Tuning a nanobody against a YcaO domain-containing protein

The starting design was a 113-residue nanobody that lay against a YcaO domain-containing protein from Streptomycetaceae, using all three CDRs and part of its framework. All structures and binding effects here were computed, not measured.

Target sequence: MTIDAYLGTIDRLRRREFPAVPGRSAMVESGPGFHIAGLRIGQELGDADPAEVAEAAEEFEAELTALATALSLRWGEPRTIDLAGPLERTARGLPVRPPLDTLCGYVPWMHGWRVPGRWIGVGVGQGGPGLPFQLLAAVGEAG

Starting nanobody: QVQLQESGGGLVQPGGSLRLSCAASGTDISLNFMGWYRQAPGKERELVASISPGGRTIYAESVEGRFTISRDNVKNTLYLQMNSLKPEDTAMYYCRDAFSTSWGQGTQVTVSS

Modelled complex:
């Protein structure tokens, strides 16, 4: 059910031109050289105990695993996109290329693939303690 | 204030083992994406292993099968068990909440014959 929908969203964004000006719809943020999609947003975890947080994280991580497996059948083994470097750079006021500047605030790392002209990333993130987990996809310009 | 303290590094022969520890205070590591990172001289820091709040783990390809990340939520401590160590594993090792913007002192691992 949901994996096919996620694949469809990623495939549509992979083909969609990047806009010249940043813009946002309900679940997609786009701009020059990128698209970011919120594939799924979880429930708020404000007063959740550790077991409830772990259960919520497991659900999103299982979906990430299934999605990454399906994408790997298409594009081969992913590389890990580590976002600690981009996050450190933003903390120092140094420039970070979009969409990494946005992603590093939400996602610790992503599975990444290169496709003709673009890269694709998927990951599970959280915007802060007590906030919902999110399953995210990103598309950017290759090199 | 969150404090993370790495320990357990040292000098070891190729093929040897070490267990790194990261004692945490001021935060509950079971609620966070936690990771071990390393930096060799002249290189950028790289992710070695990560563990999510749900307990899922990932590893850098260069260490998969040899290293194991784990945590003890009662002691609020993160671990990295390093087996079959190679000279290429020589680096300063850091533990970190994935969204922290600063790095601690780390613990040195040196693998040489």
């Amino acid at each position: 059910m949901t994996i096919d929908a996620y694949l469809g969203t990623i495939d549509r964004l992979r083909r969609r031109e990047f806009p010249a000006v940043p813009g946002r719809s309900a679940m997609v943020e786009s701009g020059p050289g990128f698209h970011i999609a919120g594939l799924r947003i979880g429930q708020e975890l404000g007063d959740a105990d550790p077991a409830e947080v772990a259960e919520a994280a497991e659900e999103f991580e299982a979906e990430l695993t299934a999605l990454a497996t399906a994408l790997s059948l298409r594009w081969g083994e992913p590389r890990t996109i580590d976002l600690a470097g981009p996050l450190e750079r933003t903390a120092r006021g140094l420039p970070v290329r979009p969409p990494l500047d946005t992603l590093c605030g939400y996602v610790p790392w992503m599975h990444g693939w290169r496709v003709p002209g673009r890269w694709i990333g998927v990951g599970v993130g959280q915007g802060g303690p007590g906030l919902p987990f999110q399953l995210l996809a990103a598309v950017g310009e290759a090199g | 204030q969150v404090q993370l303290q790495e320990s357990g590094g040292g000098l070891v022969q190729p093929g040897g083992s070490l267990r790194l520890s990261c004692a945490a205070s001021g935060t509950d590591i079971s609620l966070n994406f936690m990771g071990w990172y390393r930096q060799a001289p002249g290189k950028e820091r790289e992710l070695v292993a990560s563990i999510s709040p749900g307990g899922r783990t990932i590893y850098a390809e260069s260490v998969e099968g040899r290293f194991t990340i784990s945590r003890d939520n009662v002691k609020n401590t993160l671990y990295l068990q390093m087996n079959s160590l190679k000279p290429e594993d020589t680096a300063m090792y850091y533990c970190r909440d994935a969204f922290s913007t600063s790095w601690g002192q780390g613990t040195q691992v040196t693998v040489s014959s």

Numbering runs sequentially along each chain, without an antibody scheme. In CDR1, Leu31 touched target Pro50 and Val53, while Phe33 rested on target Pro108 and Phe133. CDR2 lay beside target Ala57, Glu61 and Trp109, and CDR3 covered target Leu87, Ala91 and Pro108. Framework Arg45 and Trp103 engaged target Glu88.

1. R96N with F99V was predicted to be strongly unfavorable. In CDR3, Arg96 had grazed target Ala84 and Leu87, and Phe99 had packed against target Leu87, Tyr106, Val107 and Pro108. Both side chains shrank, and the candidate could not be placed reliably, so neither mutation could be singled out.

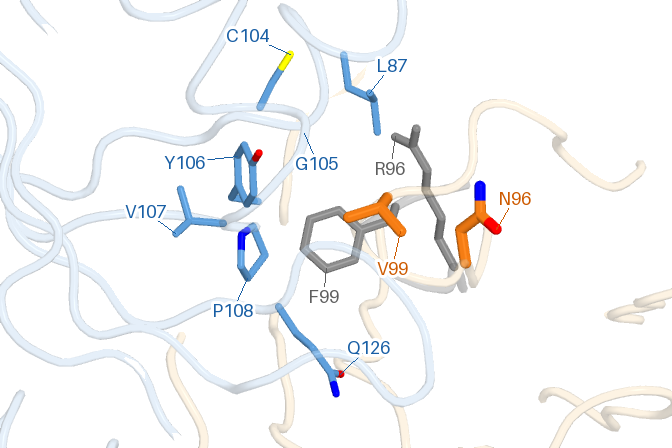
F99V and R96N near target Leu87, Tyr106 and Pro108, with old side chains gray, new ones orange and target residues blue. These views use one predicted model apiece and draw its polar contacts as dashes; only those that persist from model to model count as bonds in the text.

2. The CDR3 mutations F99A and S100I greatly weakened predicted binding. Alanine removed the ring of Phe99, while isoleucine added branched bulk where Ser100 had only brushed target Leu87. With no trustworthy binding mode, the cause stayed unclear.

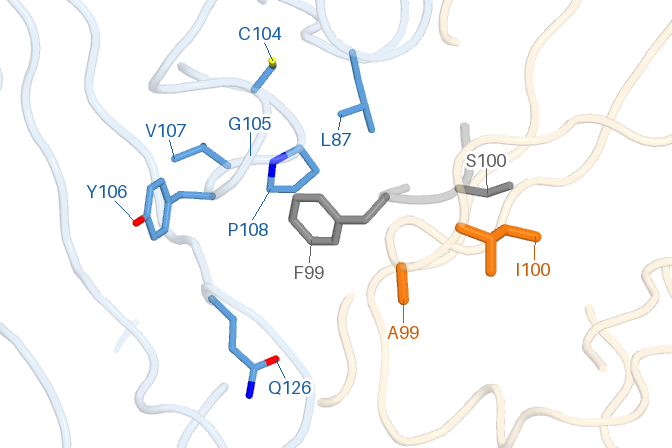
F99A and S100I, laid onto the earlier pose, near target Leu87, Tyr106 and Pro108.

3. For mutant F33W/I58W, computed binding was sharply diminished. Phe33 in CDR1 had sat on target Pro108 and Phe133, and Ile58 in CDR2 on target Trp109. Tryptophan may have overfilled either occupied site, though the model was too uncertain to show it.

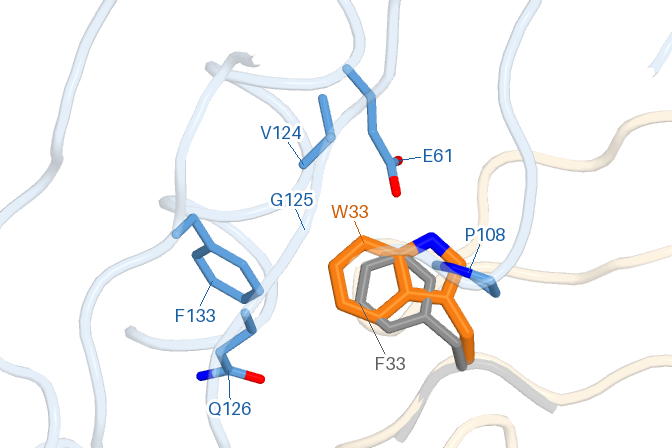
F33W among target Pro108, Val124, Gly125 and Phe133.

4. S50W with G54F, both in CDR2, was predicted to be unfavorable. Ser50 had been just within reach of target Trp109, and Gly54 of target Ala54, Ala57 and Glu58. No convincing arrangement emerged, perhaps because those light contacts left little room for aromatic rings.

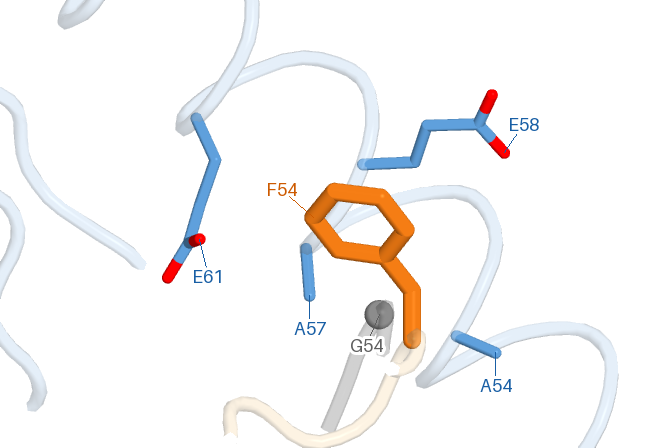
G54F beside target Ala54, Ala57, Glu58 and Glu61.

5. The lone CDR3 mutation R96Y greatly weakened modelled binding. A rigid ring replaced the flexible, charged arginine, and the nanobody no longer settled into a dependable position. The marginal contacts of Arg96 with target Ala84 and Leu87 did not explain so large a loss.

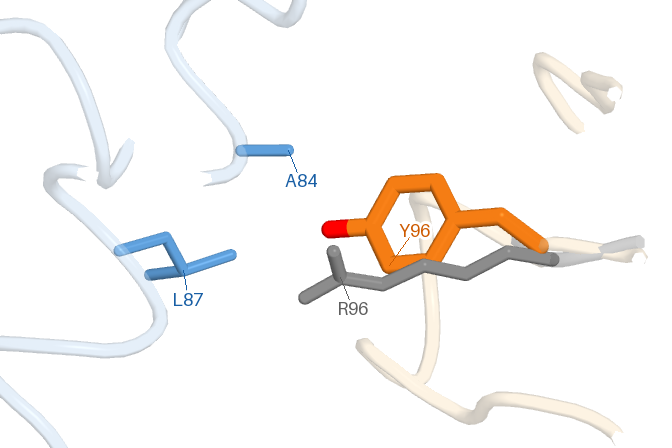
R96Y, laid onto the earlier pose, near target Ala84 and Leu87.

6. For mutant R56L/F99Y, predicted binding was greatly enhanced, and it became the running best. Arg56 in CDR2 had rested against target Glu61 without a salt bridge. Leu56 kept that contact, reached target Trp109 and hydrogen-bonded to Glu61 through its backbone, as did binder Gly54. In CDR3, Tyr99 traded some of phenylalanine's packing for hydrogen bonds to the backbone of target Tyr106, Gln126 and Gly127. Binder Phe33 also gained target Val124 and Gly125. Leucine's fit against an aromatic ring and tyrosine's added hydroxyl were both plausible contributors.

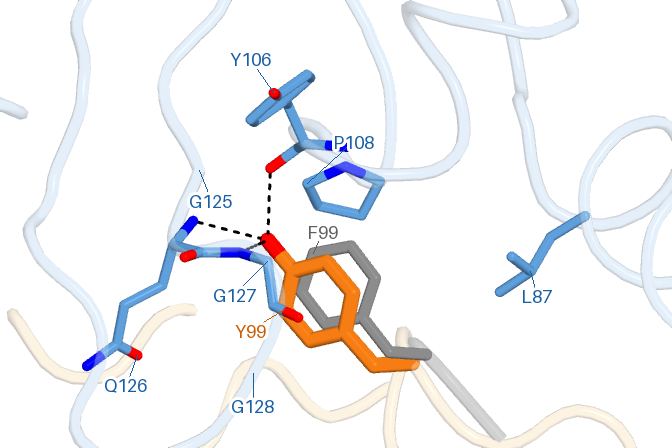
F99Y near target Tyr106, Gln126 and Gly127.

7. G54S with A98G was strongly unfavorable in the prediction. Ser54 in CDR2 still hydrogen-bonded to target Glu61 and added contact with target Ala57 and Glu58, but binder Leu56 lost its backbone bond. In CDR3, removing the methyl of Ala98 gave up target Pro108 for a faint touch on Leu87. Binder Phe33 and Pro53 both left target Phe133, suggesting a shift that a new bond from binder Tyr37 to target Asp82 could not offset.

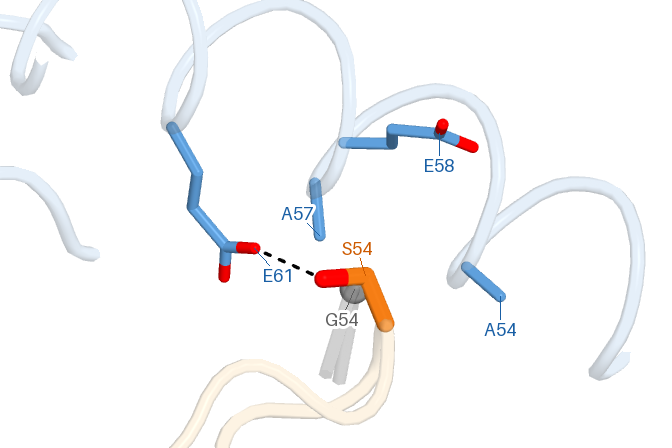
G54S beside target Ala57, Glu58 and Glu61.

8. The CDR1 mutation L31T strengthened predicted binding and joined R56L and F99Y in the running best. Threonine touched target Pro50 and Val53 just as leucine had. The difference appeared in CDR2, where Gly55 gained a backbone hydrogen bond to target Glu61 and Ser52 lost its own bond to that residue. The shorter side chain may have let the neighboring loop seat better.

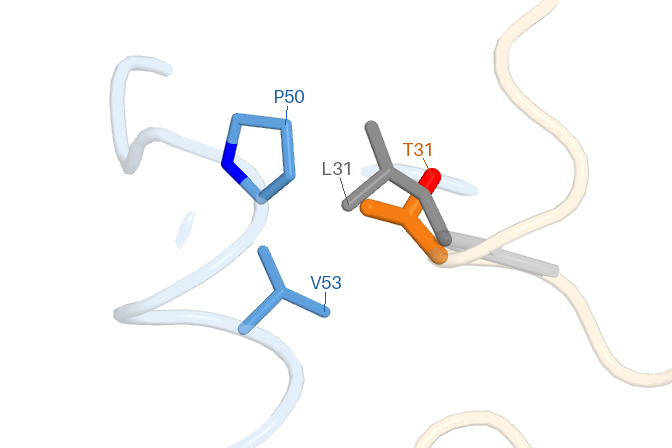
L31T against target Pro50 and Val53.

9. For mutant F33S, computed binding was severely diminished. The CDR1 phenylalanine had spanned target Pro108, Val124, Gly125 and Phe133, whereas serine reached only Pro108. Binder Pro53 also lost target Phe133, and the hydrogen bond to target Glu61 reverted from Gly55 to Ser52. The ring apparently filled this nonpolar patch and helped position CDR2.

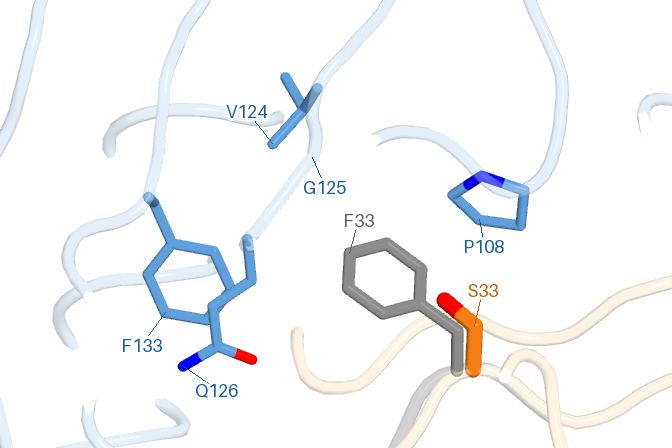
F33S among target Pro108, Val124, Gly125 and Phe133.

10. T31V with L56N was predicted to be highly unfavorable. Val31 retained CDR1's contacts with target Pro50 and Val53. In CDR2, the polar Asn56 still touched target Glu61 but lost Trp109, and the backbone bonds from binder positions 54 to 56 disappeared. Binder Phe33 also lost target Val124. That pointed toward L56N, although neither mutation was tested alone.

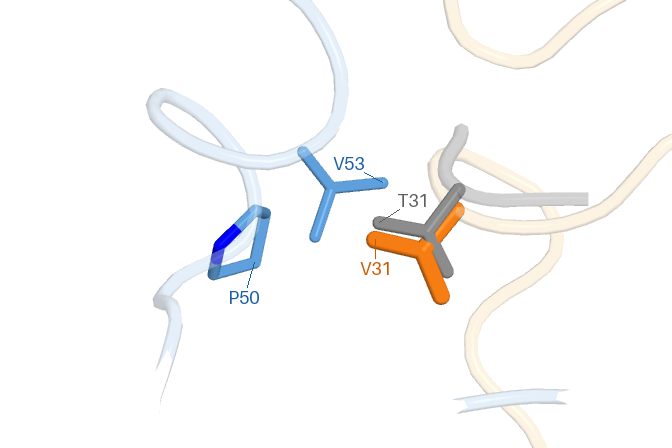
T31V against target Pro50 and Val53.

11. S30D in CDR1 with S100Y in CDR3 weakened expected binding. Asp30 skimmed target Pro50 as serine had, while Tyr100 gave up serine's slight contact with target Leu87 and found no stable partner. Binder Ser52 and Tyr99 gained hydrogen bonds, but Pro53 slipped off target Ala57 and Ala98 off target Pro108. The lost packing may have mattered more.

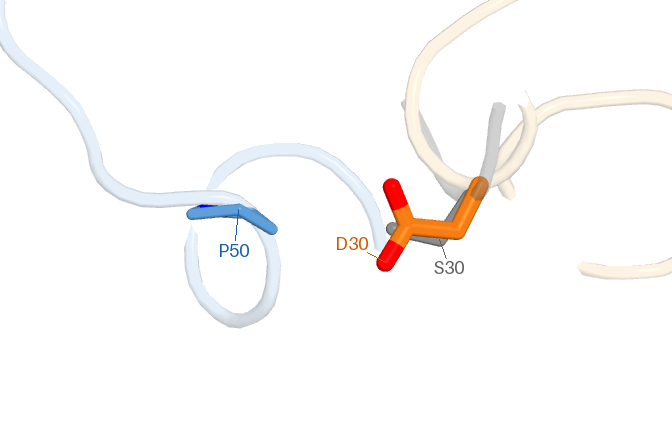
S30D near target Pro50.

12. For mutant S30H/G54R, predicted binding was greatly diminished. Ser30 in CDR1 had hardly met target Pro50, but Gly54 in CDR2 had bonded to target Glu61 through its backbone. No reliable complex was obtained. Despite the nearby target glutamates, arginine may have been too bulky for a turn suited to glycine.

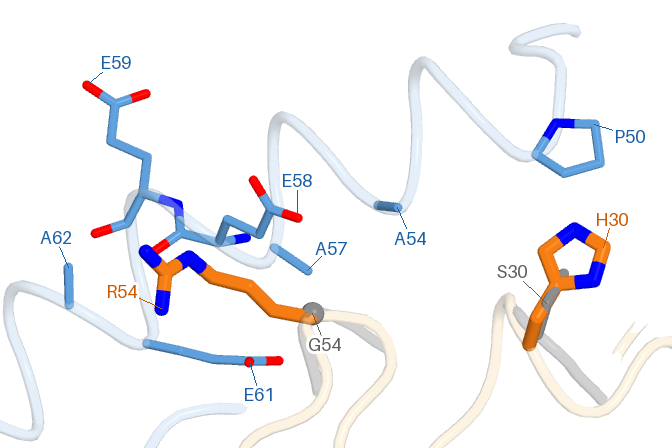
G54R and S30H, laid onto the earlier pose, near target Pro50, Glu58 and Glu61.

13. N32H with F33L, both in CDR1, was computed to be strongly unfavorable. His32 reached target Pro129, where asparagine had made no lasting contact, but Leu33 kept only target Pro108. Binder Pro53 lost target Phe133, and Gly54 lost its bond to target Glu61. The resemblance to F33S suggested that a hydrophobic side chain needed phenylalanine's size and shape here.

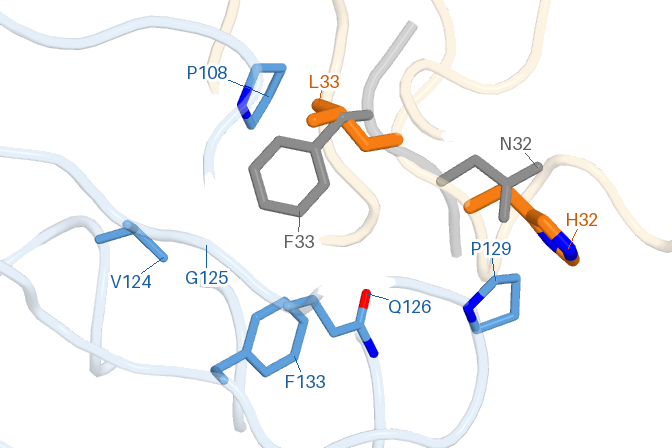
F33L and N32H near target Pro108, Pro129 and Phe133.

14. S52G in CDR2 with Y99T in CDR3 strengthened predicted binding, and both entered the running best. Gly52 barely reached target Glu61, which serine had packed against. Thr99 only grazed target Leu87, giving up tyrosine's hydrogen bonds to target Tyr106, Gln126 and Gly127. The contacts did not explain the gain. Glycine may have eased the CDR2 turn, and a ring at position 99 was evidently dispensable in this setting.

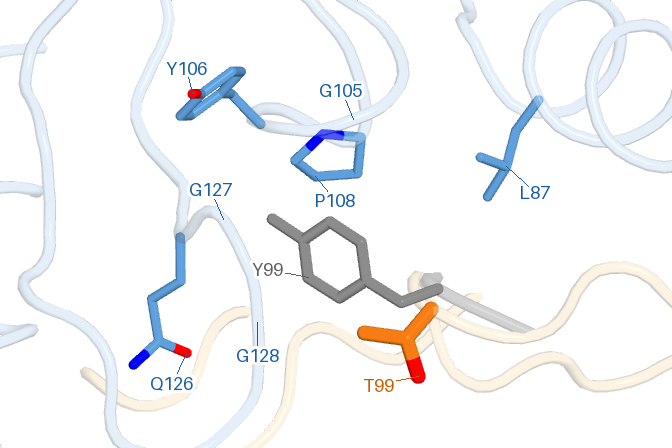
Y99T near target Leu87, Tyr106, Gln126 and Gly127.

15. For mutant R96W, modelled binding was roughly preserved, and the running best stayed unchanged. This CDR3 tryptophan kept arginine's contact with target Ala84 and added Leu87. Binder Tyr37 gained packing on target Asp82 while Leu47 lost it, and Thr101 left target Ala91, so the changes may have cancelled. Unlike R96Y in the starting design, a ring was tolerated here.

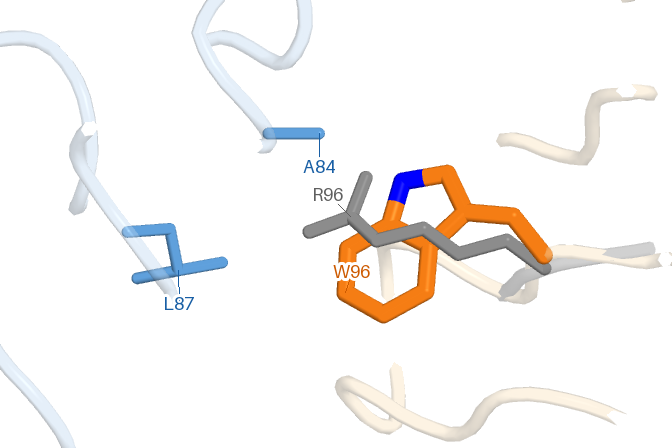
R96W beside target Ala84 and Leu87.

The best design overall was candidate 14, carrying L31T, S52G, R56L and F99T relative to the start. It had a confidently modelled interface and far better predicted binding.

Final nanobody: QVQLQESGGGLVQPGGSLRLSCAASGTDISTNFMGWYRQAPGKERELVASIGPGGLTIYAESVEGRFTISRDNVKNTLYLQMNSLKPEDTAMYYCRDATSTSWGQGTQVTVSS

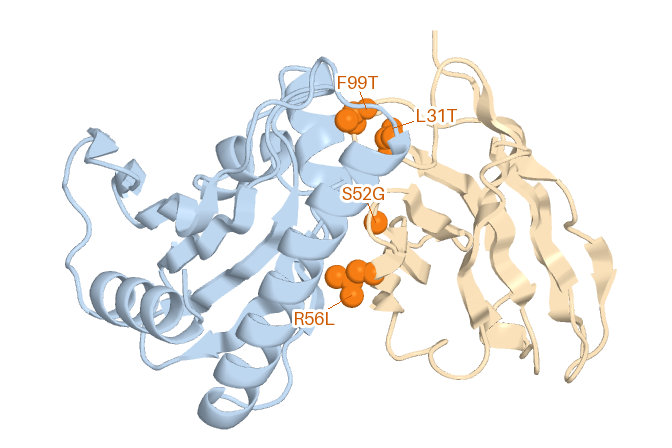
The final complex, with the target pale blue, the binder pale orange and side chains that differ from the start as orange spheres.

The predictions favored a binder with phenylalanine at position 33, covering target Pro108, Val124, Gly125 and Phe133. They also favored a compact CDR2 turn, with Pro53 on target Ala57 and Phe133, and the backbone of Gly54, Gly55 and Leu56 bonded to target Glu61. Aliphatic Leu56 and Ile58 suited target Trp109, and threonine beat leucine at position 31. Gly52 and Thr99 were supported only as a pair.

The remaining support came from binder Ala98 on target Pro108, Thr101 on target Leu87 and Ala91, and the framework. There, Tyr37 and Leu47 met target Asp82, while Arg45 formed a salt bridge and Trp103 a hydrogen bond with target Glu88, though these framework residues were never varied.

The predictions argued against replacing Phe33 and, on evidence from paired mutations only, against a side chain at position 54, asparagine at 56 or bulk at 100. Position 96 was best left as arginine, with tryptophan about equal in the final design. Extra contacts counted for little when the Phe33 packing or the backbone bonds to target Glu61 were disturbed.